# Questions for a nanobody facing a periplasmic protein from Roseimaritima

Target, a periplasmic protein from Roseimaritima: MPQLSLDECVSASLLRVCGADVVRDVRCESHEGKVTLTGSVSNREDLAMCGTVARTVPNVRSVDNQLTVADEA

Starting nanobody, numbered straight along the chain: EVQLVESGGGLVQAGGSLGLSCSASGLTSSILINGWYRQAPGKQREFVARIMESGSTRYADTVKGRFTISRDNAKNTVYLQMNSLKPEDTAVYYCSSFGSGNNEYWGQGTLVTVSS

This is the structural model for those sequences.
Amino acid sequence: MPQLSLDECVSASLLRVCGADVVRDVRCESHEGKVTLTGSVSNREDLAMCGTVARTVPNVRSVDNQLTVADEA
Amino acid sequence: EVQLVESGGGLVQAGGSLGLSCSASGLTSSILINGWYRQAPGKQREFVARIMESGSTRYADTVKGRFTISRDNAKNTVYLQMNSLKPEDTAVYYCSSFGSGNNEYWGQGTLVTVSS
């Protein structure tokens, strides 16, 4: 089987740690150790959590957290 | 070696309260997220509550207003106060810890039974 790419590793960590309900609309791309998160989450705490978890993944040099908060009242 | 040990589970009547705790030992990295999950027999594990290192909390809709998560960083202990318990809250409750080293740890679980 092929090795997981960096964005696949980040996505797996996000799913496992944050949960499918949090990351349902989260997308991850990587370029040379820079990970970009796009899409939406339900609140600012989930936005911060996704960034925090992504930064912990081995070989991630930086995280560009472009997530937005949906459903804010 | 990292160990999480839950305690406080037991039998309680509907409408009652029960406090759970989760003690962590052997940690080698900073704790970023602590959580509580539960699994009823024959069902998938579900999220209950989490607390971030900032102190921010989030709850499953089914427990919001009844359960409170808290943490004592000096003791490396996470708590779940469960009030207004219902039979549907019956499950094995698991605590989790996620650290800065991309490490996730789980306890062995503690059974909570809520009778009518």
């Amino acid at each position: 089987m092929p090795q997981l790419s960096l964005d696949e590793c980040v996505s797996a960590s996000l799913l496992r740690v944050c949960g499918a309900d949090v990351v349902r609309d989260v997308r991850c791309e990587s370029h040379e150790g820079k990970v970009t998160l796009t899409g939406s989450v339900s609140n600012r705490e989930d936005l911060a959590m996704c960034g925090t978890v992504a930064r912990t993944v081995p070989n991630v040099r930086s995280v560009d957290n472009q997530l937005t908060v949906a459903d804010e009242a | 070696e990292v160990q999480l040990v839950e305690s406080g589970g037991g039998l309680v009547q509907a409408g009652g309260s029960l406090g759970l705790s989760c003690s962590a030992s052997g940690l080698t990295s900073s704790i970023l997220i602590n959580g509580w999950y539960r699994q009823a027999p024959g069902k998938q594990r579900e999220f209950v509550a989490r607390i971030m290192e900032s102190g921010s909390t989030r709850y499953a809709d089914t427990v919001k207003g009844r359960f409170t998560i808290s943490r004592d960083n000096a003791k490396n202990t996470v708590y779940l106060q469960m009030n207004s318990l219902k039979p549907e809250d019956t499950a094995v409750y698991y605590c989790s810890s996620f650290g800065s080293g991309n490490n996730e740890y789980w306890g062995q679980g503690t059974l909570v039974t809520v009778s009518s």

Everything said here about structure or binding is a computed prediction; none of it has been measured.

## 1. Arg50Pro/Arg58Gly/Asn102Val

Is the Arg50Pro/Arg58Gly/Asn102Val variant better, worse, or the same as the running best, here the starting design, for binding the target? Much worse, by prediction, so the start stays. In CDR2, the binder's second loop, Arg50 hydrogen-bonds to the backbone of target Cys18, pairs with Asp46 and rests on Met49, while Arg58 also pairs with Asp46. In CDR3, the third loop, Asn102 hydrogen-bonds to Thr56. The model can't place the variant with confidence. Perhaps losing both positive charges facing Asp46 hurts, though the three swaps can't be separated.

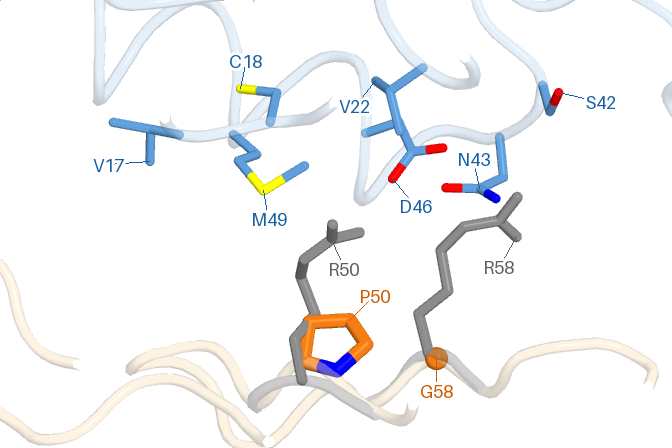
The Arg50Pro and Arg58Gly swaps, old side chains gray and new ones orange, laid onto the earlier design's pose, with target residues including Asp46 and Met49 in blue. Only one of the repeated predictions is pictured each time, with dashes for its possible hydrogen bonds; the text goes by what most predictions agree on, which may be fewer bonds.

## 2. Arg50Ile/Ser56Lys/Phe98Trp

Would Arg50Ile/Ser56Lys/Phe98Trp make the binder better? Probably not; predicted binding looks about unchanged, and the swaps are not kept. The binder does settle into a different pose. Ile50 keeps the contact with Met49 but gives up the pairing with Asp46. Ser56, which rests on Glu45, becomes a lysine with no lasting contact. In CDR3, Phe98 sits against Val17, Val53 and Thr56; Trp98 leans on Thr52 instead. One inference is that greasy contacts in the new pose make up for the lost polar ones.

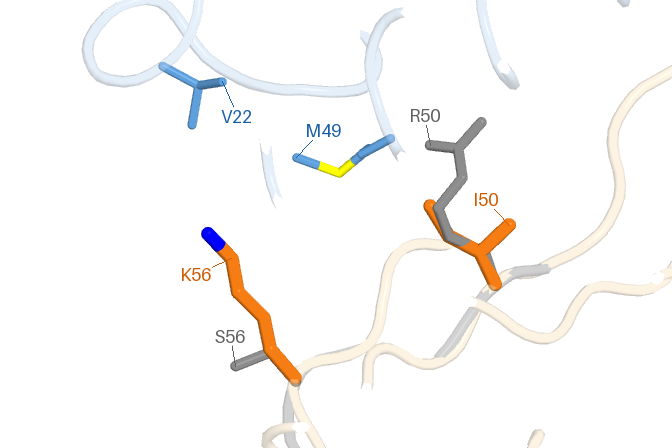
The Arg50Ile and Ser56Lys swaps, with the old binder laid onto the new pose and target residues Val22 and Met49 drawn.

## 3. Phe98Tyr/Asn102Thr

How does binding shift, if at all, with the Phe98Tyr/Asn102Thr variant? It shifts sharply downward in the prediction, and the running best stands. Both swaps are in CDR3 and look mild: Tyr98 keeps an aromatic ring, and Thr102 can still hydrogen-bond. Yet no reliable placement emerges to replace Phe98's packing on Val17, Val53 and Thr56, or Asn102's hydrogen bond to Thr56. Tyrosine's added hydroxyl may suit the greasy valines poorly, but either swap could be to blame.

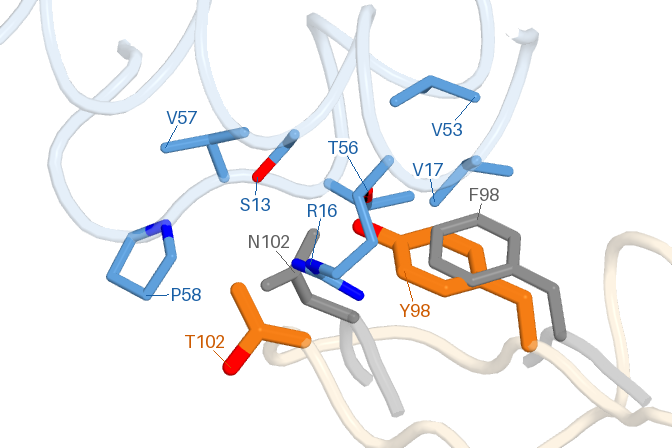
The Phe98Tyr and Asn102Thr swaps, with target residues including Val17, Val53 and Thr56 drawn.

## 4. Ile33Pro/Arg58Asn/Phe98Val

How, does Ile33Pro/Arg58Asn/Phe98Val change binding to the target? It severely erodes it, the model predicts, and nothing is carried forward. Ile33, in CDR1, the first loop, rests on Met49; Arg58 pairs with Asp46; Phe98 covers Val17, Val53 and Thr56. The variant's pose is too uncertain to say what replaces them. Valine is smaller than phenylalanine and has no ring, so it probably covers less of that patch, but the other two swaps may matter as much.

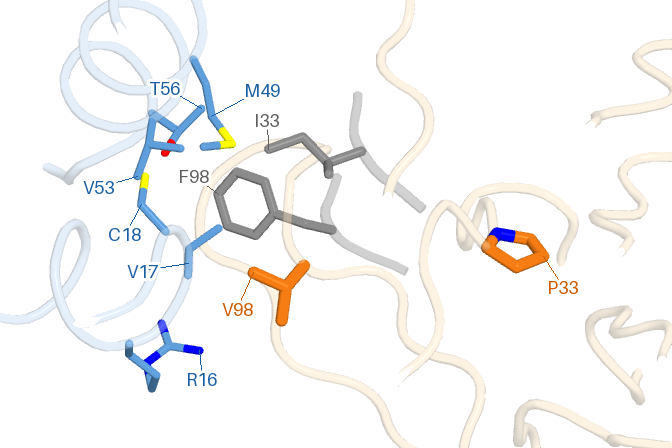
The Ile33Pro and Phe98Val swaps laid onto the earlier design's pose, with target residues including Met49, Val17 and Val53 drawn.

## 5. Phe98Met/Ser100Thr

What is Phe98Met/Ser100Thr likely to do to binding? Likely diminish it, and by a lot, so the running best holds. Both residues are in CDR3. Phe98 packs on Val17, Val53 and Thr56, while Ser100 only grazes Thr56. Methionine is greasy too, but the model finds no dependable pose with it. The missing aromatic ring is a reasonable suspect; Ser100Thr, a small change at a light contact, can't be cleared.

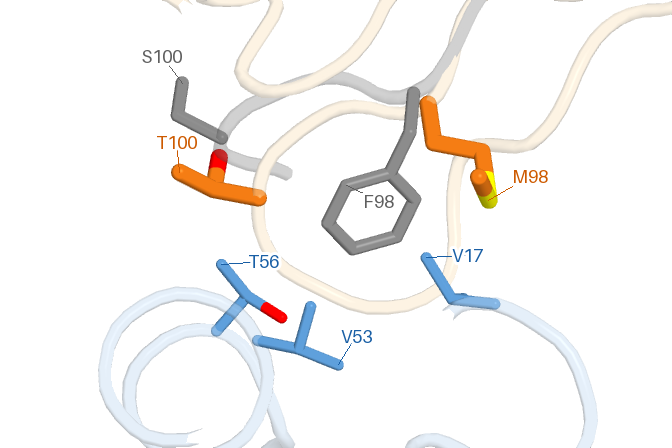
The Phe98Met and Ser100Thr swaps laid onto the earlier design's pose, with target residues Val17, Val53 and Thr56 drawn.

## 6. Met52Val/Glu104Trp

Does the Met52Val/Glu104Trp variant represent an improvement in binding to the target? No, a large regression is predicted, and the swaps are dropped. Met52 in CDR2 packs on Met49, and Glu104 in CDR3 forms a salt bridge with Arg16. With Val52 and Trp104, neither contact can be modelled reliably. Tryptophan is far bulkier than glutamate and may not fit beside Arg16, but the shorter Val52 could equally be at fault.

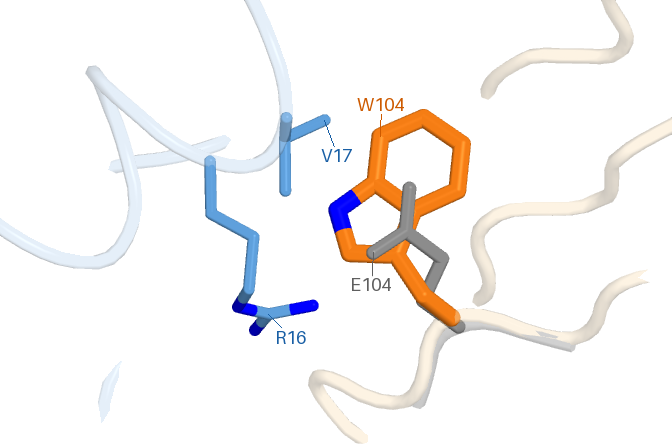
The Glu104Trp swap laid onto the earlier design's pose, with target residues Arg16 and Val17 drawn.

## 7. Ser56Gly/Thr57Gly/Gly99Thr

Is the Ser56Gly/Thr57Gly/Gly99Thr variant better, worse, or the same as the running best for binding the target? Better, by prediction, and it becomes the new running best. The contacts hardly say why. In CDR2, Ser56 rests on Glu45, and Gly56 makes only a slight touch there; position 57 has no steady contact before or after. In CDR3, position 99 brushes Thr56 either way. The gain belongs to the three swaps together.

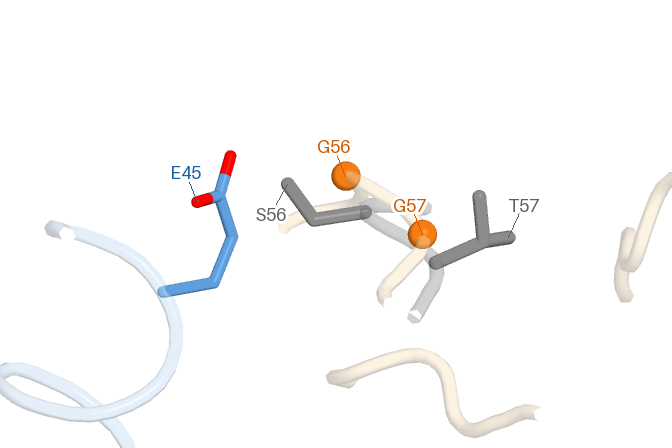
The Ser56Gly and Thr57Gly swaps, with target residue Glu45 drawn.

## 8. Arg50Thr/Arg58Val/Thr99Val

Would Arg50Thr/Arg58Val/Thr99Val make the binder better? Probably not; it looks far worse, and the running best stays. There, Arg50 is modelled resting on Met49, while Arg58 touches Asn43 and pairs with Asp46. Thr99 only skims Thr56. The variant gives no trustworthy pose. As in the first variant, both CDR2 arginines go at once, leaving neither to answer Asp46's negative charge, which may be the main loss.

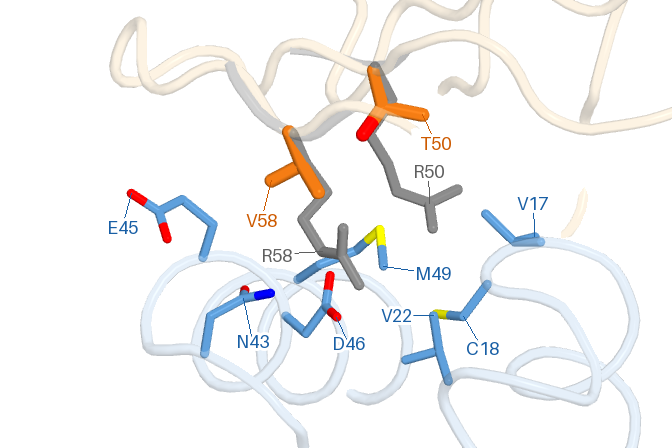
The Arg50Thr and Arg58Val swaps laid onto the earlier design's pose, with target residues including Asn43, Asp46 and Met49 drawn.

## 9. Ile33Thr/Ser100Gln

How does binding shift, if at all, with the Ile33Thr/Ser100Gln variant? It shifts strongly downward, the model predicts, and neither swap is kept. Ile33 in CDR1 lies against Met49; Ser100 in CDR3 lightly touches Thr56. The variant's contacts can't be read with confidence. Threonine is more polar than isoleucine and so a likely poorer partner for greasy Met49, though the larger Gln100 may contribute.

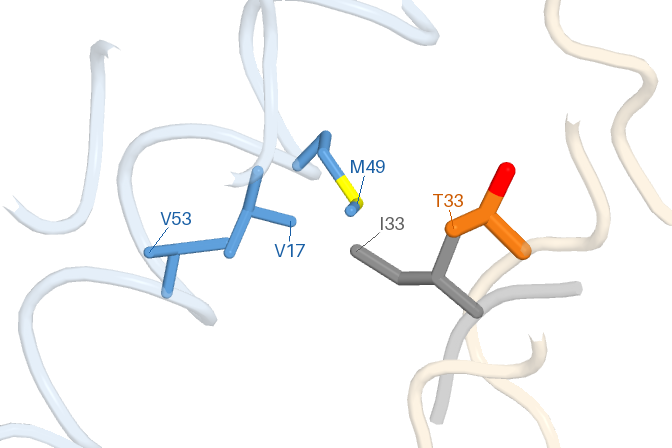
The Ile33Thr swap, with target residues Val17, Met49 and Val53 drawn.

## 10. Arg50Trp/Gly56Phe/Phe98Met

How, does Arg50Trp/Gly56Phe/Phe98Met change binding to the target? It badly erodes it, by prediction, so the running best is untouched. Arg50 rests on Met49, Gly56 just reaches Glu45, and Phe98 fills the patch of Val17, Val53 and Thr56. None of the replacements gets a firm placement. Two bulky rings arriving in CDR2 may crowd the surface, but Phe98 is lost as well, so the blame stays shared.

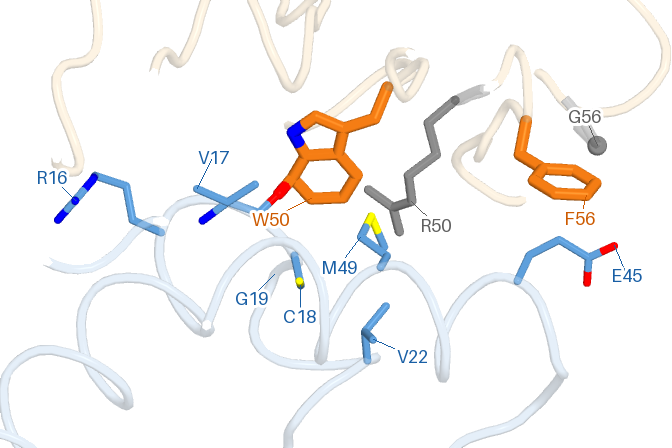
The Arg50Trp and Gly56Phe swaps, with target residues including Cys18, Glu45 and Met49 drawn.

## 11. Leu32Thr/Gly56Met/Ser100Tyr

What is Leu32Thr/Gly56Met/Ser100Tyr likely to do to binding? Likely diminish it greatly, and the running best remains. Leu32 in CDR1 packs on Thr52; Gly56 and Ser100 make only faint contact with Glu45 and Thr56. No settled pose comes back. Met56 and Tyr100 are much larger than the residues they replace and may not fit where contact is so light, while Thr32 also gives up greasy surface.

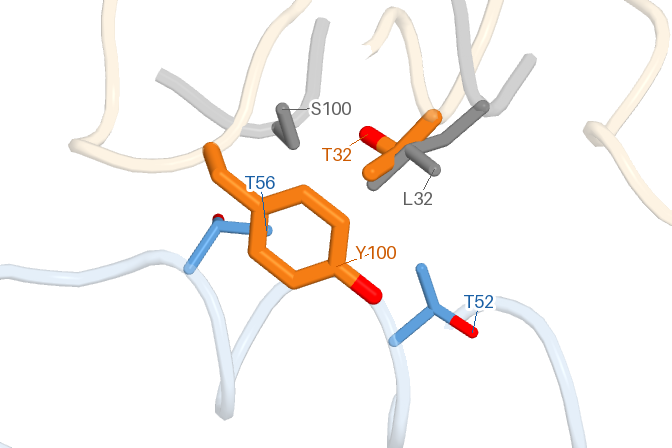
The Leu32Thr and Ser100Tyr swaps, with target residues Thr52 and Thr56 drawn.

## 12. Gly56Ser/Ser100Ala/Asn102Ile

Does the Gly56Ser/Ser100Ala/Asn102Ile variant represent an improvement in binding to the target? No, a steep regression is predicted, and the swaps are set aside. Ser56 merely restores the starting residue, and Ser100 is a marginal contact with Thr56. Asn102 does more: it hydrogen-bonds to Thr56 and packs on Thr56 and Pro58. Isoleucine's side chain can't hydrogen-bond, which makes it the likelier culprit, though the pose is too unsure to confirm that.

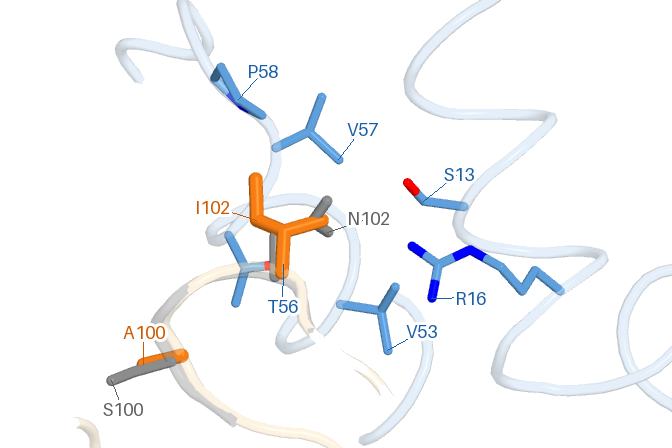
The Ser100Ala and Asn102Ile swaps laid onto the earlier design's pose, with target residues including Thr56 and Pro58 drawn.

## 13. Leu32Ser/Met52Glu/Glu104Asp

Is the Leu32Ser/Met52Glu/Glu104Asp variant better, worse, or the same as the running best for binding the target? Far worse, by prediction, and the running best is kept. Leu32 packs on Thr52, Met52 covers Ala48, Met49 and Thr52, and Glu104 pairs with Arg16. The model loses confidence in all three places. Glu52 puts a negative charge where a greasy side chain sat, a plausible cause, but Ser32 and the shorter Asp104 change too.

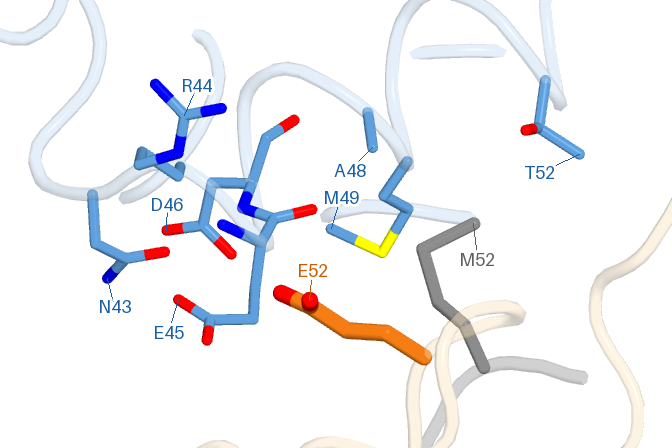
The Met52Glu swap laid onto the earlier design's pose, with target residues including Ala48, Met49 and Thr52 drawn.

## 14. Ile33Pro/Thr99Asp/Ser100Ala

Would Ile33Pro/Thr99Asp/Ser100Ala make the binder better? Probably not; it looks far worse, and no swap is carried forward. Ile33 rests on Met49, while Thr99 and Ser100 each touch Thr56 only lightly. The variant has no pose worth trusting. Ile33 is the one substantial contact among the three, so losing its greasy side chain may matter most, but Asp99 also brings in a new charge.

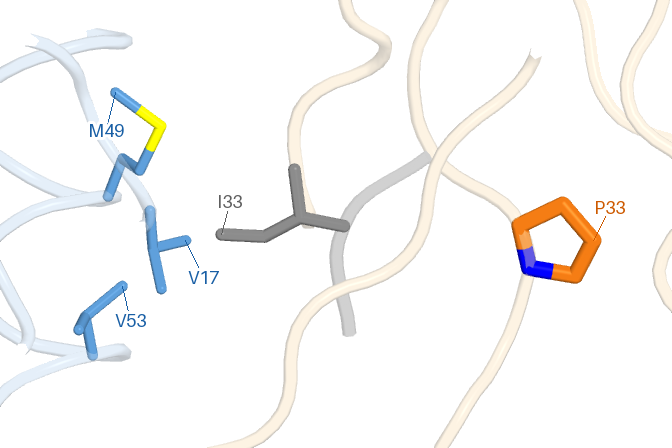
The Ile33Pro swap laid onto the earlier design's pose, with target residues Val17, Met49 and Val53 drawn.

## 15. Ile33Tyr/Gly56His/Phe98Ile

How does binding shift, if at all, with the Ile33Tyr/Gly56His/Phe98Ile variant? It shifts far downward in the prediction, leaving the running best in place. Ile33 packs on Met49, Gly56 barely meets Glu45, and Phe98 covers Val17, Val53 and Thr56. What the new residues do is unclear. Ile98 is greasy but lacks the aromatic ring, a possible reason, while Tyr33 and His56 add bulk elsewhere.

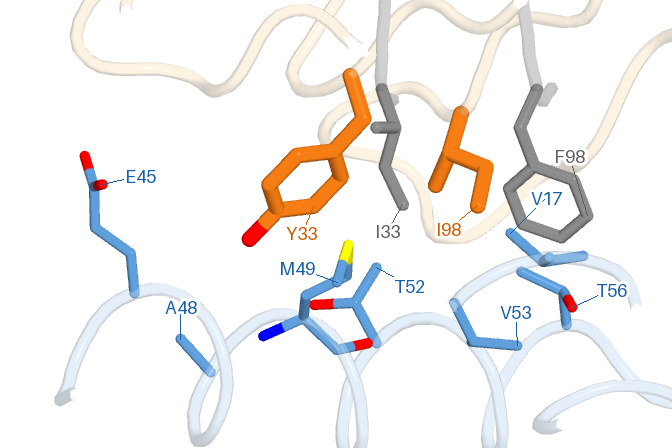
The Ile33Tyr and Phe98Ile swaps, with target residues including Met49, Val17 and Val53 drawn.

## 16. Arg58Ser/Glu104Leu

How, does Arg58Ser/Glu104Leu change binding to the target? It boosts it greatly, the model predicts, and this is the new running best. On paper two salt bridges vanish: Arg58 with Asp46, and Glu104 with Arg16. Ser58 now just grazes Glu45, and Leu104 packs on Arg16. Arg50, however, is modelled pairing with Asp46 again, so that charge is still answered, which may be why Arg58 can be spared. Which swap brings the gain is not known.

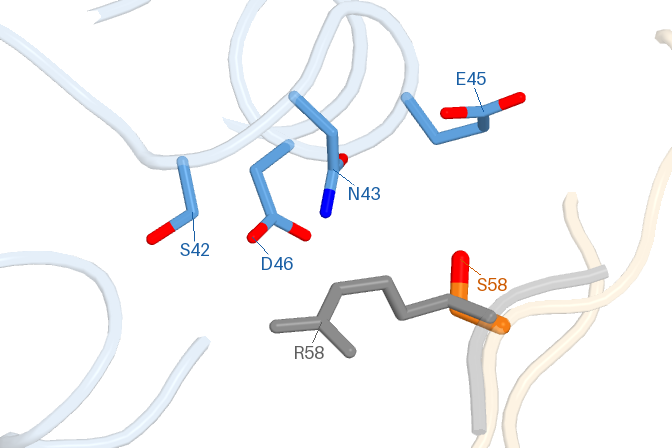
The Arg58Ser swap, with target residues Ser42, Asn43, Glu45 and Asp46 drawn.

## 17. Ile33Leu/Thr99Asn/Asn102Lys

What is Ile33Leu/Thr99Asn/Asn102Lys likely to do to binding? Likely diminish it severely, so the running best stands. The binder takes up a different pose. Leu33 still packs on Met49 and adds Glu45, but Asn99 loses its light touch on Thr56. Asn102 gives up its hydrogen bond to Thr56 and its packing on Thr56 and Pro58; Lys102 only brushes Thr52 and Arg55. Lysine's positive charge near Arg55 may be unwelcome, though the three swaps act together.

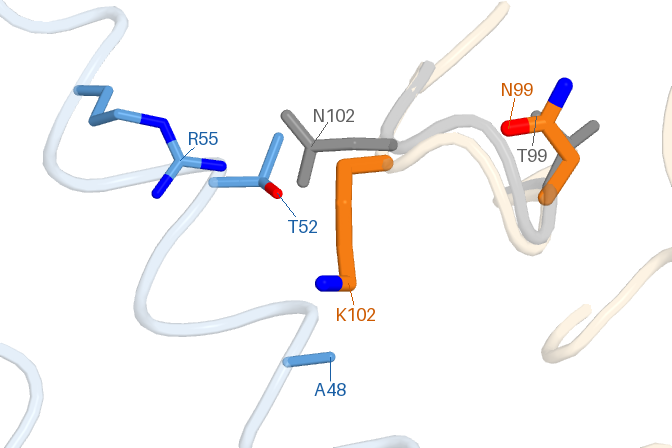
The Thr99Asn and Asn102Lys swaps, with the old binder laid onto the new pose and target residues Ala48, Thr52 and Arg55 drawn.

## 18. Phe98Leu/Leu104Ile

Does the Phe98Leu/Leu104Ile variant represent an improvement in binding to the target? No, a large regression is predicted, and neither swap is kept. Phe98 packs on Val17, Val53 and Thr56, and Leu104 on Arg16. Both replacements are greasy, yet neither can be placed securely. Leu98 lacks phenylalanine's ring, the more obvious loss, but Ile104's different shape can't be ruled out.

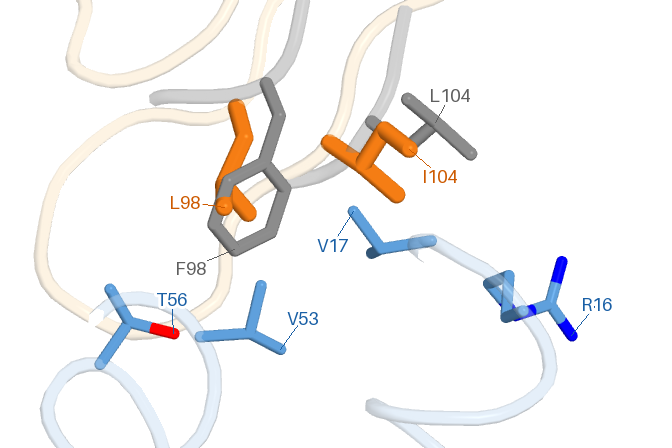
The Phe98Leu and Leu104Ile swaps, with target residues Arg16, Val17, Val53 and Thr56 drawn.

## What does this target want?

The overall best is the Arg58Ser/Glu104Leu variant, which also carries Ser56Gly/Thr57Gly/Gly99Thr. It is predicted to bind far better than the start, with a confident interface.

Final design: EVQLVESGGGLVQAGGSLGLSCSASGLTSSILINGWYRQAPGKQREFVARIMESGGGSYADTVKGRFTISRDNAKNTVYLQMNSLKPEDTAVYYCSSFTSGNNLYWGQGTLVTVSS

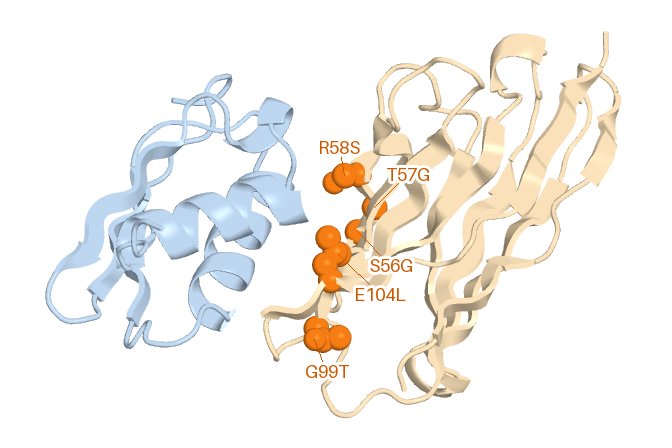
The whole final complex, target pale blue and binder pale orange, with the side chains that differ from the start as orange spheres.

The predictions favor a greasy surface with a few well-placed polar contacts. Phe98 is the clearest anchor, set against Val17, Val53 and Thr56. Tyrosine, valine, methionine, isoleucine and leucine all appear in much weaker variants, always with other swaps; tryptophan holds level only in a different pose. Ile33 and Met52, both on Met49, and Leu32, on Thr52, are also best left greasy, since every variant that changes them falls far behind.

Asn102 looks worth keeping for its contacts with Thr56 and Pro58: valine, threonine, isoleucine and lysine all come with large losses, though never alone. Near Asp46, keep at least one arginine. Variants losing both Arg50 and Arg58 fare badly, while the best design keeps Arg50 and has serine at 58. At 104, leucine beside Arg16 is favored, but its gain arrives together with Arg58Ser; tryptophan, aspartate and isoleucine sit in losing combinations.

At 56, where contact with Glu45 is slight, small residues are the safer choice, and bulky ones are best avoided. Glycine at 57 and threonine at 99 belong to a winning set, but their separate worth is unknown. Ser100 is best left alone, as every variant that changes it is predicted to be far weaker, even if its own part in that is unproven.